# Editing a minibinder against an Acaryochloris carrier domain-containing protein

The target is a carrier domain-containing protein from Acaryochloris.

Target sequence: MPATNQERVIQVISNILNIPTDKLTLDSSPASIEQWESMKHINLVLAIEEEFDVQFDDEQIAELQSVKSIITAVENTSA

Starting binder: DDDDDDDDDDDEERIEKIASLPSWFLDRFDDFIEIYAEKKGEDELDDDELEKLEFKYFAFIKDFVKDAAEGEEDVSDDEKQEAFDSFVDEVIN

Folding the sequences together gives this model.
């Protein structure tokens, strides 16, 4: 059974932050999770780009402020 | 069979150097902002401009780290400094 985009995004975030997937919600954000600091955010964005074969510019990166917004960006960019 | 000179310690060292690149540039964010403010003749930047500059810097760091990982070459301190200077010049001009 293929993973959904949401499942894939959450798995990538879980791996980068070293946080179990059941601790992540759509509202999880750099503001709500201490482990989600600036260096992790950069690496997380890189991992998302690699997983979905997309590239984000500075304007798109500004929108990546939650799990939900990352999923939306992936779906808008890869569509 | 494989590459006889391959060494797991060398691979781990390269990975750690690449993973440290965001920190090197993040530590220099204040320097970037100071240079930008000086060239624009401003004592302080407002919050909206700072936010835009922060995201431009993040995008630059992301692209640099990606290129470094793909290039398979060590990144020297001179190369990091040259990239920083080039980014700052591009943003100002």
């Amino acid at each position: 059974m293929p993973a959904t985009n949401q499942e894939r995004v959450i798995q990538v975030i879980s791996n980068i932050l070293n946080i179990p997937t059941d601790k992540l919600t759509l509202d999880s954000s750099p503001a709500s999770i201490e482990q989600w600091e600036s260096m992790k955010h950069i690496n997380l964005v890189l991992a998302i780009e690699e997983e979905f074969d997309v590239q984000f510019d500075d304007e798109q990166i500004a929108e990546l402020q939650s799990v939900k917004s990352i999923i939306t960006a992936v779906e808008n960019t890869s569509a | 069979d494989d590459d006889d000179d391959d060494d797991d310690d060398d691979d781990e060292e390269r990975i750690e150097k690449i993973a440290s690149l965001p920190s090197w540039f993040l530590d220099r964010f204040d320097d970037f902002i100071e240079i930008y403010a000086e060239k624009k003749g401003e004592d302080e930047l407002d919050d909206d401009e700072l936010e835009k500059l922060e995201f431009k810097y993040f995008a630059f760091i992301k692209d640099f780290v990606k290129d470094a990982a793909e290039g398979e070459e060590d990144v020297s301190d001179d190369e990091k400094q040259e990239a920083f200077d080039s980014f700052v010049d591009e943003v100002i001009n």

All structures and binding effects described here are computer predictions, with nothing measured in the lab.

## Design 1: D67E

What does D67E, which lengthens an acidic side chain in the binder's second helix, do?

Prediction: The design is about as likely to bind as the starting sequence. Neither aspartate nor glutamate makes lasting contact with the target here. Elsewhere, binder P22, K56 and K62 lose their packing against target M39, D58 and V45, respectively, at no apparent cost. The starting sequence remains the reference, the design that each new edit is made on and compared with.

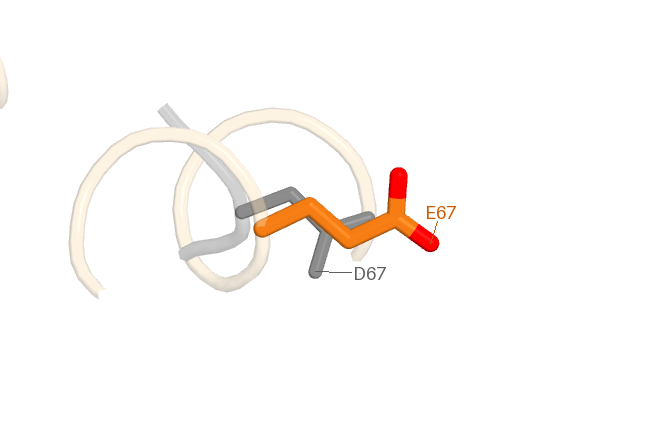
D67E, with the old side chain gray and the new one orange; target residues, blue in these close-ups, are too distant to appear here. Here and below, any dashes link polar atoms that lie close in one sampled model; a bond that most other predictions lack is treated as absent in the text.

## Design 2: A59F

How does the second helix take A59F, a methyl group exchanged for an aromatic side chain?

Prediction: Binding is far less likely, by the model. The binder's A59 rests against target D58, and with phenylalanine there the model finds no convincing bound arrangement. The ring probably needs more room than this spot offers, so the reference keeps alanine.

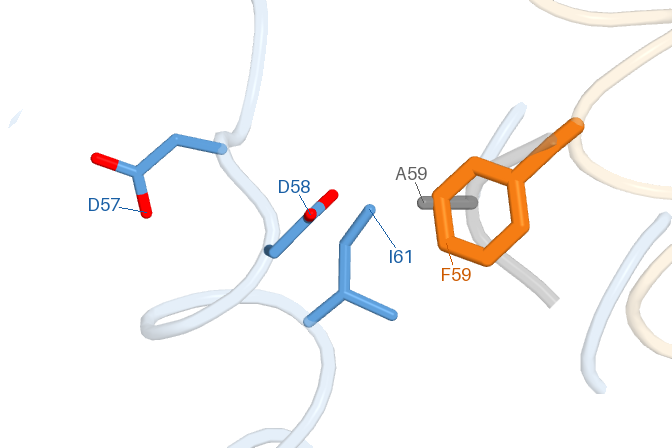
A59F with target D57, D58 and I61.

## Design 3: F55Y

What happens when F55Y adds a hydroxyl to a ring in the second helix?

Prediction: Modelled binding is essentially unchanged. Like phenylalanine, the tyrosine lies against target I61 and A62. It also reaches target D58, while binder F58 loses touch with target H41. The gain and loss may offset each other, and the edit is not adopted.

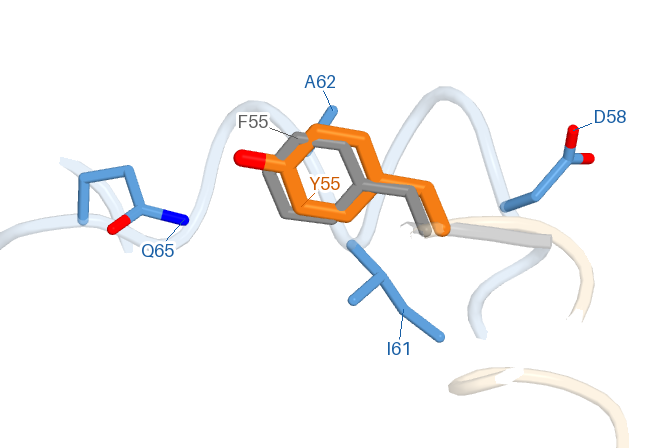
F55Y with target D58, I61, A62 and Q65.

## Design 4: A19Q

What comes of A19Q, which puts a longer, polar side chain in the first helix?

Prediction: The edit is predicted to boost binding. Alanine only grazes target M39, whereas glutamine settles against target N43 and forms a hydrogen bond with it involving the backbone. The extra reach and polar pairing plausibly help secure the first helix. This design becomes the reference.

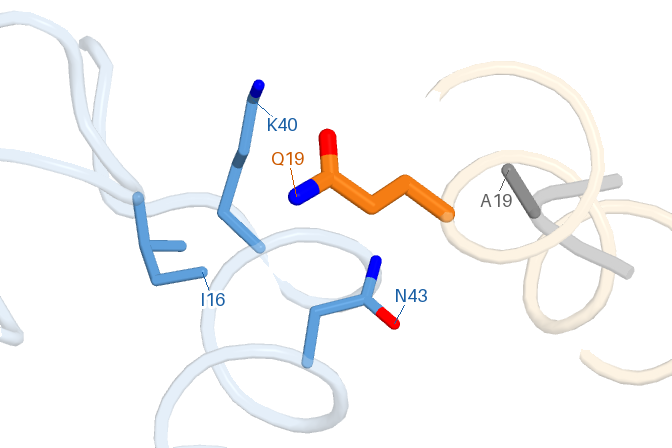
A19Q with target I16, K40 and N43.

## Design 5: A59F

With Q19 now in the binder, how does A59F fare?

Prediction: By the model, this design is much less likely to bind than the reference. Alanine's close fit against target D58 again gives way to a complex that cannot be reliably placed. A change on the other helix apparently does nothing to relieve the likely crowding, and A59 stays.

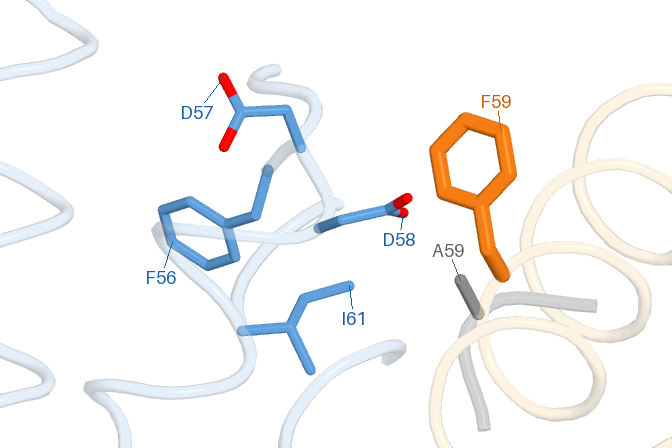
A59F with target F56, D57, D58 and I61.

## Design 6: D77E

Does D77E, in the binder's third helix, make a difference?

Prediction: The computed likelihood of binding holds about level. Neither residue engages the target consistently, and the negative charge is preserved, so the interface probably sees little change. The reference is unaltered.

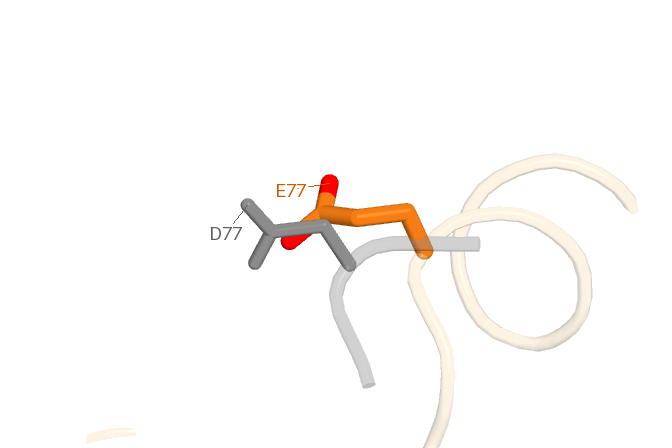
D77E, with no target residue near enough to draw.

## Design 7: K62M

What if K62M replaces a lysine in the second helix with an uncharged chain of similar shape?

Prediction: The swap is expected to diminish binding sharply. Binder K62 lies along target L46 and I61 and forms a salt bridge with target E49. With methionine, no dependable complex emerges. Methionine could offer a greasy surface but cannot pair with a carboxylate, which suggests that the charge matters. Lysine is retained.

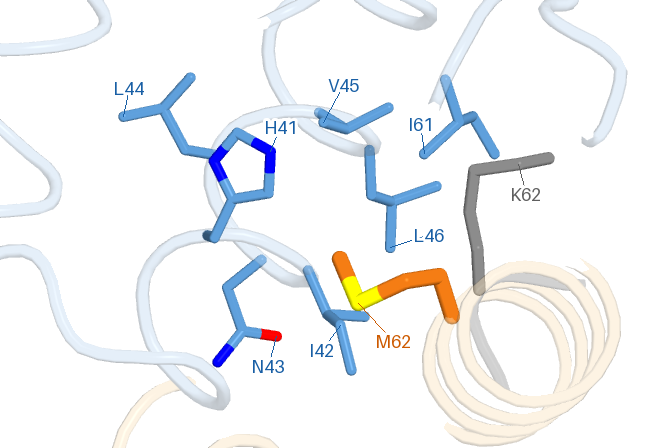
K62M overlaid on the reference pose, with target H41, I42, N43, L44, V45, L46 and I61.

## Design 8: I61L

Leucine and isoleucine are isomers, so what does I61L do in the binder's second helix?

Prediction: It makes the design far less likely to bind, by the model. Binder I61 meets target I42 in a hydrophobic contact, and the leucine variant has no well-defined position on the target. Moving the branch point may spoil a close fit even though the volume is the same. The edit is dropped.

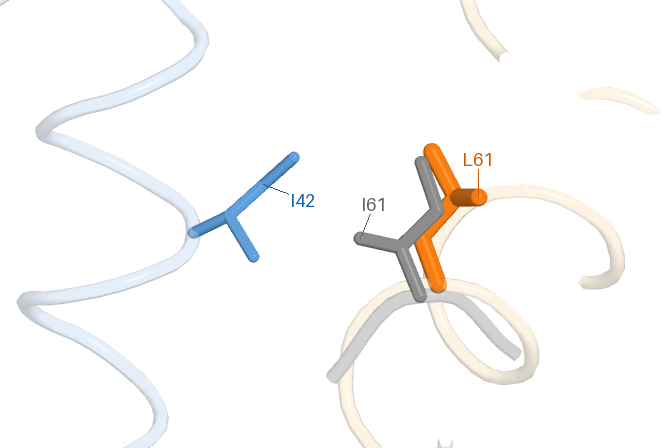
Binder edit I61L with target I42.

## Design 9: I18E

What follows when I18E turns a hydrophobic residue in the first helix into an acid?

Prediction: Modelled binding is greatly diminished. Binder I18 has no persistent contact with the target, yet the glutamate variant cannot be placed with any certainty. The contacts do not explain this. Isoleucine may support the binder's own fold, or another negative charge may be unwelcome near an acidic target. The reference keeps I18.

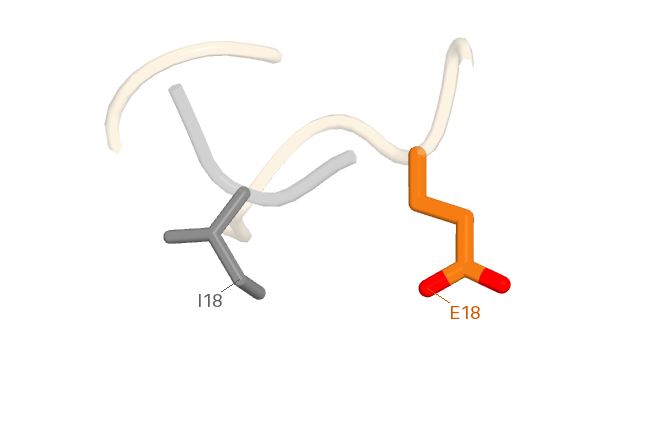
I18E overlaid on the reference pose, with no target residue near enough to draw.

## Design 10: K56A

How does the design respond when K56A trims a lysine in the second helix?

Prediction: It becomes much less likely to bind, according to the model. Binder K56 leans on target D58 and forms a salt bridge with it. Alanine has neither the reach nor the charge for that role, which may be why the model no longer settles on a complex. K56 stays.

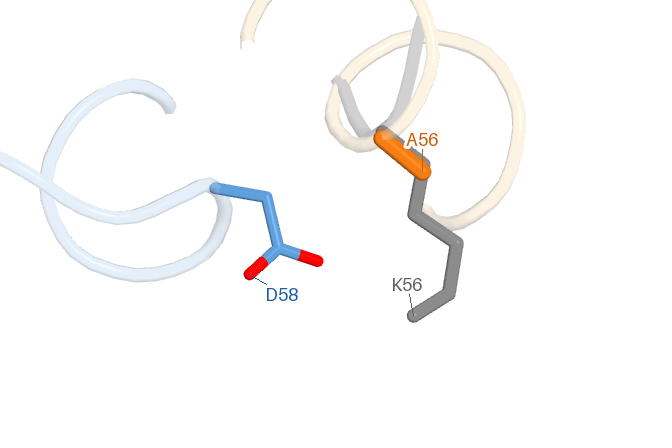
K56A overlaid on the reference pose, with target D58.

## Design 11: I61V

What about I61V, which keeps this binder residue's branch point but removes one carbon?

Prediction: This edit is predicted to diminish binding severely. Isoleucine touches target I42, while the valine variant yields no trustworthy arrangement. Together with the leucine result, this suggests that the position depends on both the length and the branching of isoleucine, which the reference retains.

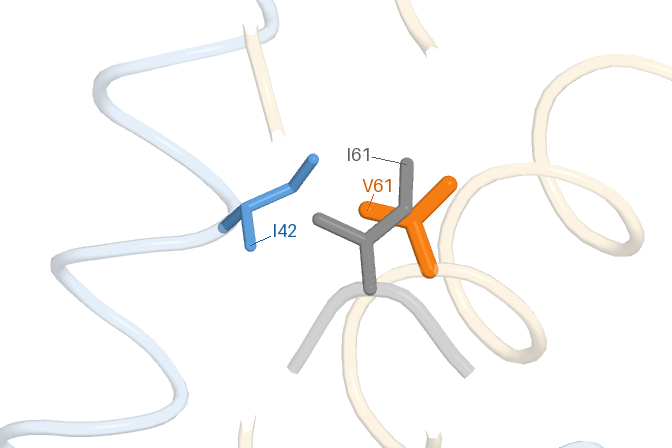
Binder edit I61V with target I42.

## Design 12: K62F

What is the effect of K62F, an aromatic ring in place of a flexible lysine?

Prediction: The model rates binding as far less likely. Lysine combines contact with target L46 and I61 with its salt bridge to E49, and the phenylalanine variant finds no clear binding position. The ring may fit poorly, but the missing positive charge is the simplest explanation shared with K62M. The edit is set aside.

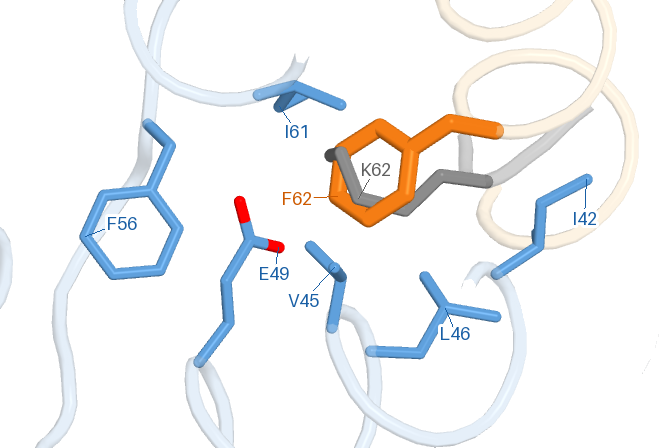
K62F with target I42, V45, L46, E49, F56 and I61.

## Design 13: E54K

What does reversing a charge in the second helix with E54K do?

Prediction: The design is more likely to bind, by the model. Neither glutamate nor lysine holds a contact with the target, so direct interactions do not account for the gain. Both proteins carry a net negative charge, and the reversal may ease their repulsion. The new reference carries A19Q and E54K.

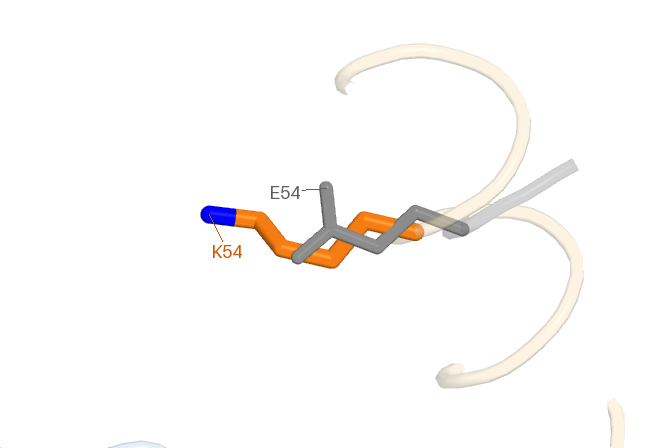
E54K, with no target residue near enough to draw.

## Design 14: L26A

What happens when L26A shortens a leucine in the first helix?

Prediction: Binding is expected to diminish steeply. Binder L26 nestles against target S38, M39 and I42, and the model cannot reliably position the alanine variant. A methyl group probably leaves too much of this largely hydrophobic patch uncovered. Leucine remains in the reference.

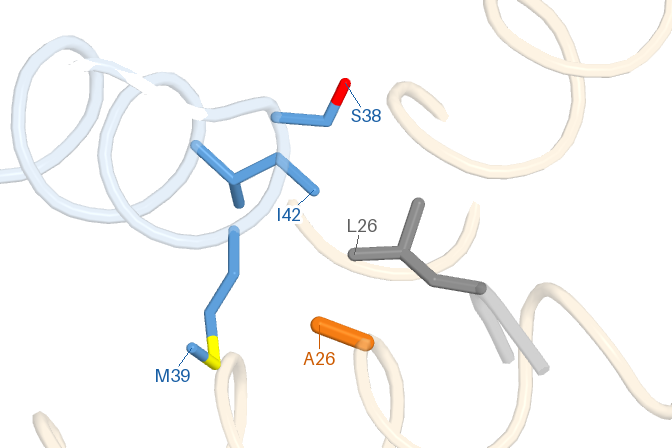
L26A with target S38, M39 and I42.

## Design 15: F55L

How does F55L, which trades a binder ring for a branched hydrophobic chain, turn out?

Prediction: By the model, the design is far less likely to bind. Phenylalanine covers target I61 and A62, whereas leucine leaves the bound arrangement uncertain. Since tyrosine is tolerated here, the site seems to need the breadth of an aromatic ring. The edit is not kept.

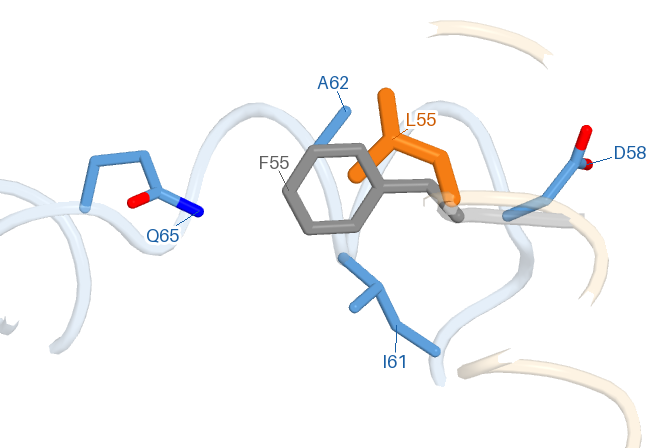
F55L overlaid on the reference pose, with target D58, I61, A62 and Q65.

## Design 16: P22I

What results from P22I, a proline replaced by isoleucine in the first helix?

Prediction: The edit strongly diminishes predicted binding. Binder P22 fits against target M39 and I42, and no credible complex appears with isoleucine. Proline's compact ring also restricts the backbone, so it may both fill this spot and set the local shape of the helix. P22 stays.

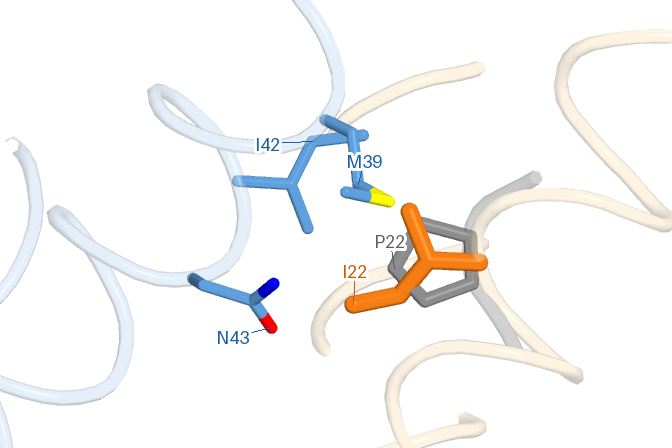
P22I overlaid on the reference pose, with target M39, I42 and N43.

## Design 17: F55Y

What does F55Y do in a binder that now carries Q19 and K54?

Prediction: Here it is predicted to boost binding. Tyrosine preserves the ring's contacts with target I61 and A62, reaches D58 and forms a hydrogen bond with Q65 in a target loop. That bond is absent in design 3, and this time binder F58 keeps its contact with target H41. Either difference could explain the gain, though it is unclear which intervening edit, if either, is responsible. Y55 joins the reference.

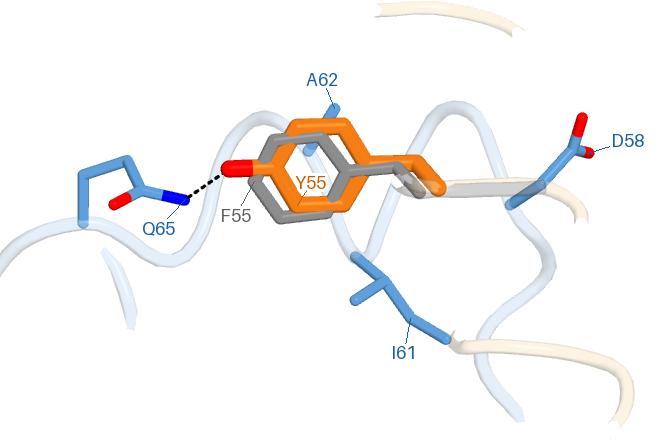
F55Y with target D58, I61, A62 and Q65.

## Design 18: S23K

How does S23K, which adds a positive charge to the first helix, affect the design?

Prediction: Binding becomes more likely, by the model. Serine and lysine each only brush target M39, so the contacts offer no explanation. As with E54K, a less negative binder may be better suited to this acidic target. The edit is carried into the reference.

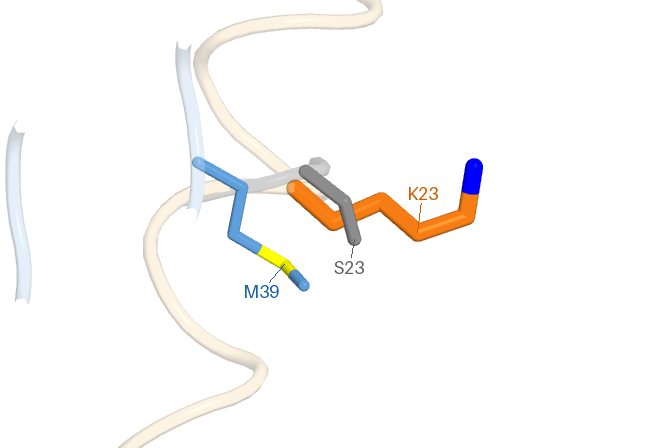
S23K with target M39.

## Design 19: F64Y

What happens when F64Y adds a hydroxyl to another ring in the second helix?

Prediction: The change is predicted to diminish binding. Neither ring is in regular contact with the target, so any cause is probably indirect. The hydroxyl might disturb packing within the binder itself. The reference keeps F64.

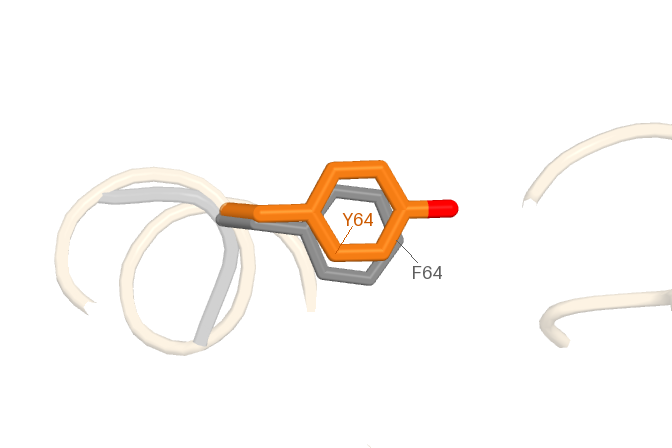
F64Y, with no target residue near enough to draw.

## The design with A19Q, S23K, E54K and F55Y

Design 18 is the best overall. By the model, it is far more likely to bind than the starting sequence, and its interface is predicted with confidence.

Final binder: DDDDDDDDDDDEERIEKIQSLPKWFLDRFDDFIEIYAEKKGEDELDDDELEKLKYKYFAFIKDFVKDAAEGEEDVSDDEKQEAFDSFVDEVIN

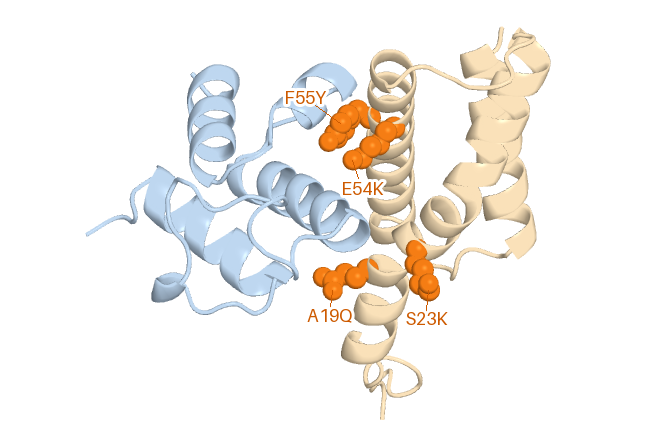
The whole final complex, with the target pale blue, the binder pale orange and the side chains changed by A19Q, S23K, E54K and F55Y as orange spheres.

## What this target wants from a binder

The predictions favor a closely fitted hydrophobic surface around target M39 and I42. On the binder, that means proline at 22, leucine at 26 and isoleucine at 61, where even leucine and valine fare badly. Binder F58 lies against target S38, H41 and I42, and binder V65 and K66 meet target L46, although no edit tests those positions.

Target I61 and A62 appear to want an aromatic ring at binder position 55, preferably tyrosine when it can hydrogen bond to target Q65. The model also favors lysines at binder positions 56 and 62, paired with target D58 and E49, and glutamine at 19 beside target N43. Lysines at 23 and 54 help with little or no direct contact, possibly through overall charge.

The predictions argue against bulk at binder position 59, uncharged replacements for either salt-bridging lysine, and shrinking or reshaping the fitted hydrophobic residues. They also favor leaving binder I18 and F64 as they are: more polar replacements diminish predicted binding even though neither residue has a lasting contact with the target.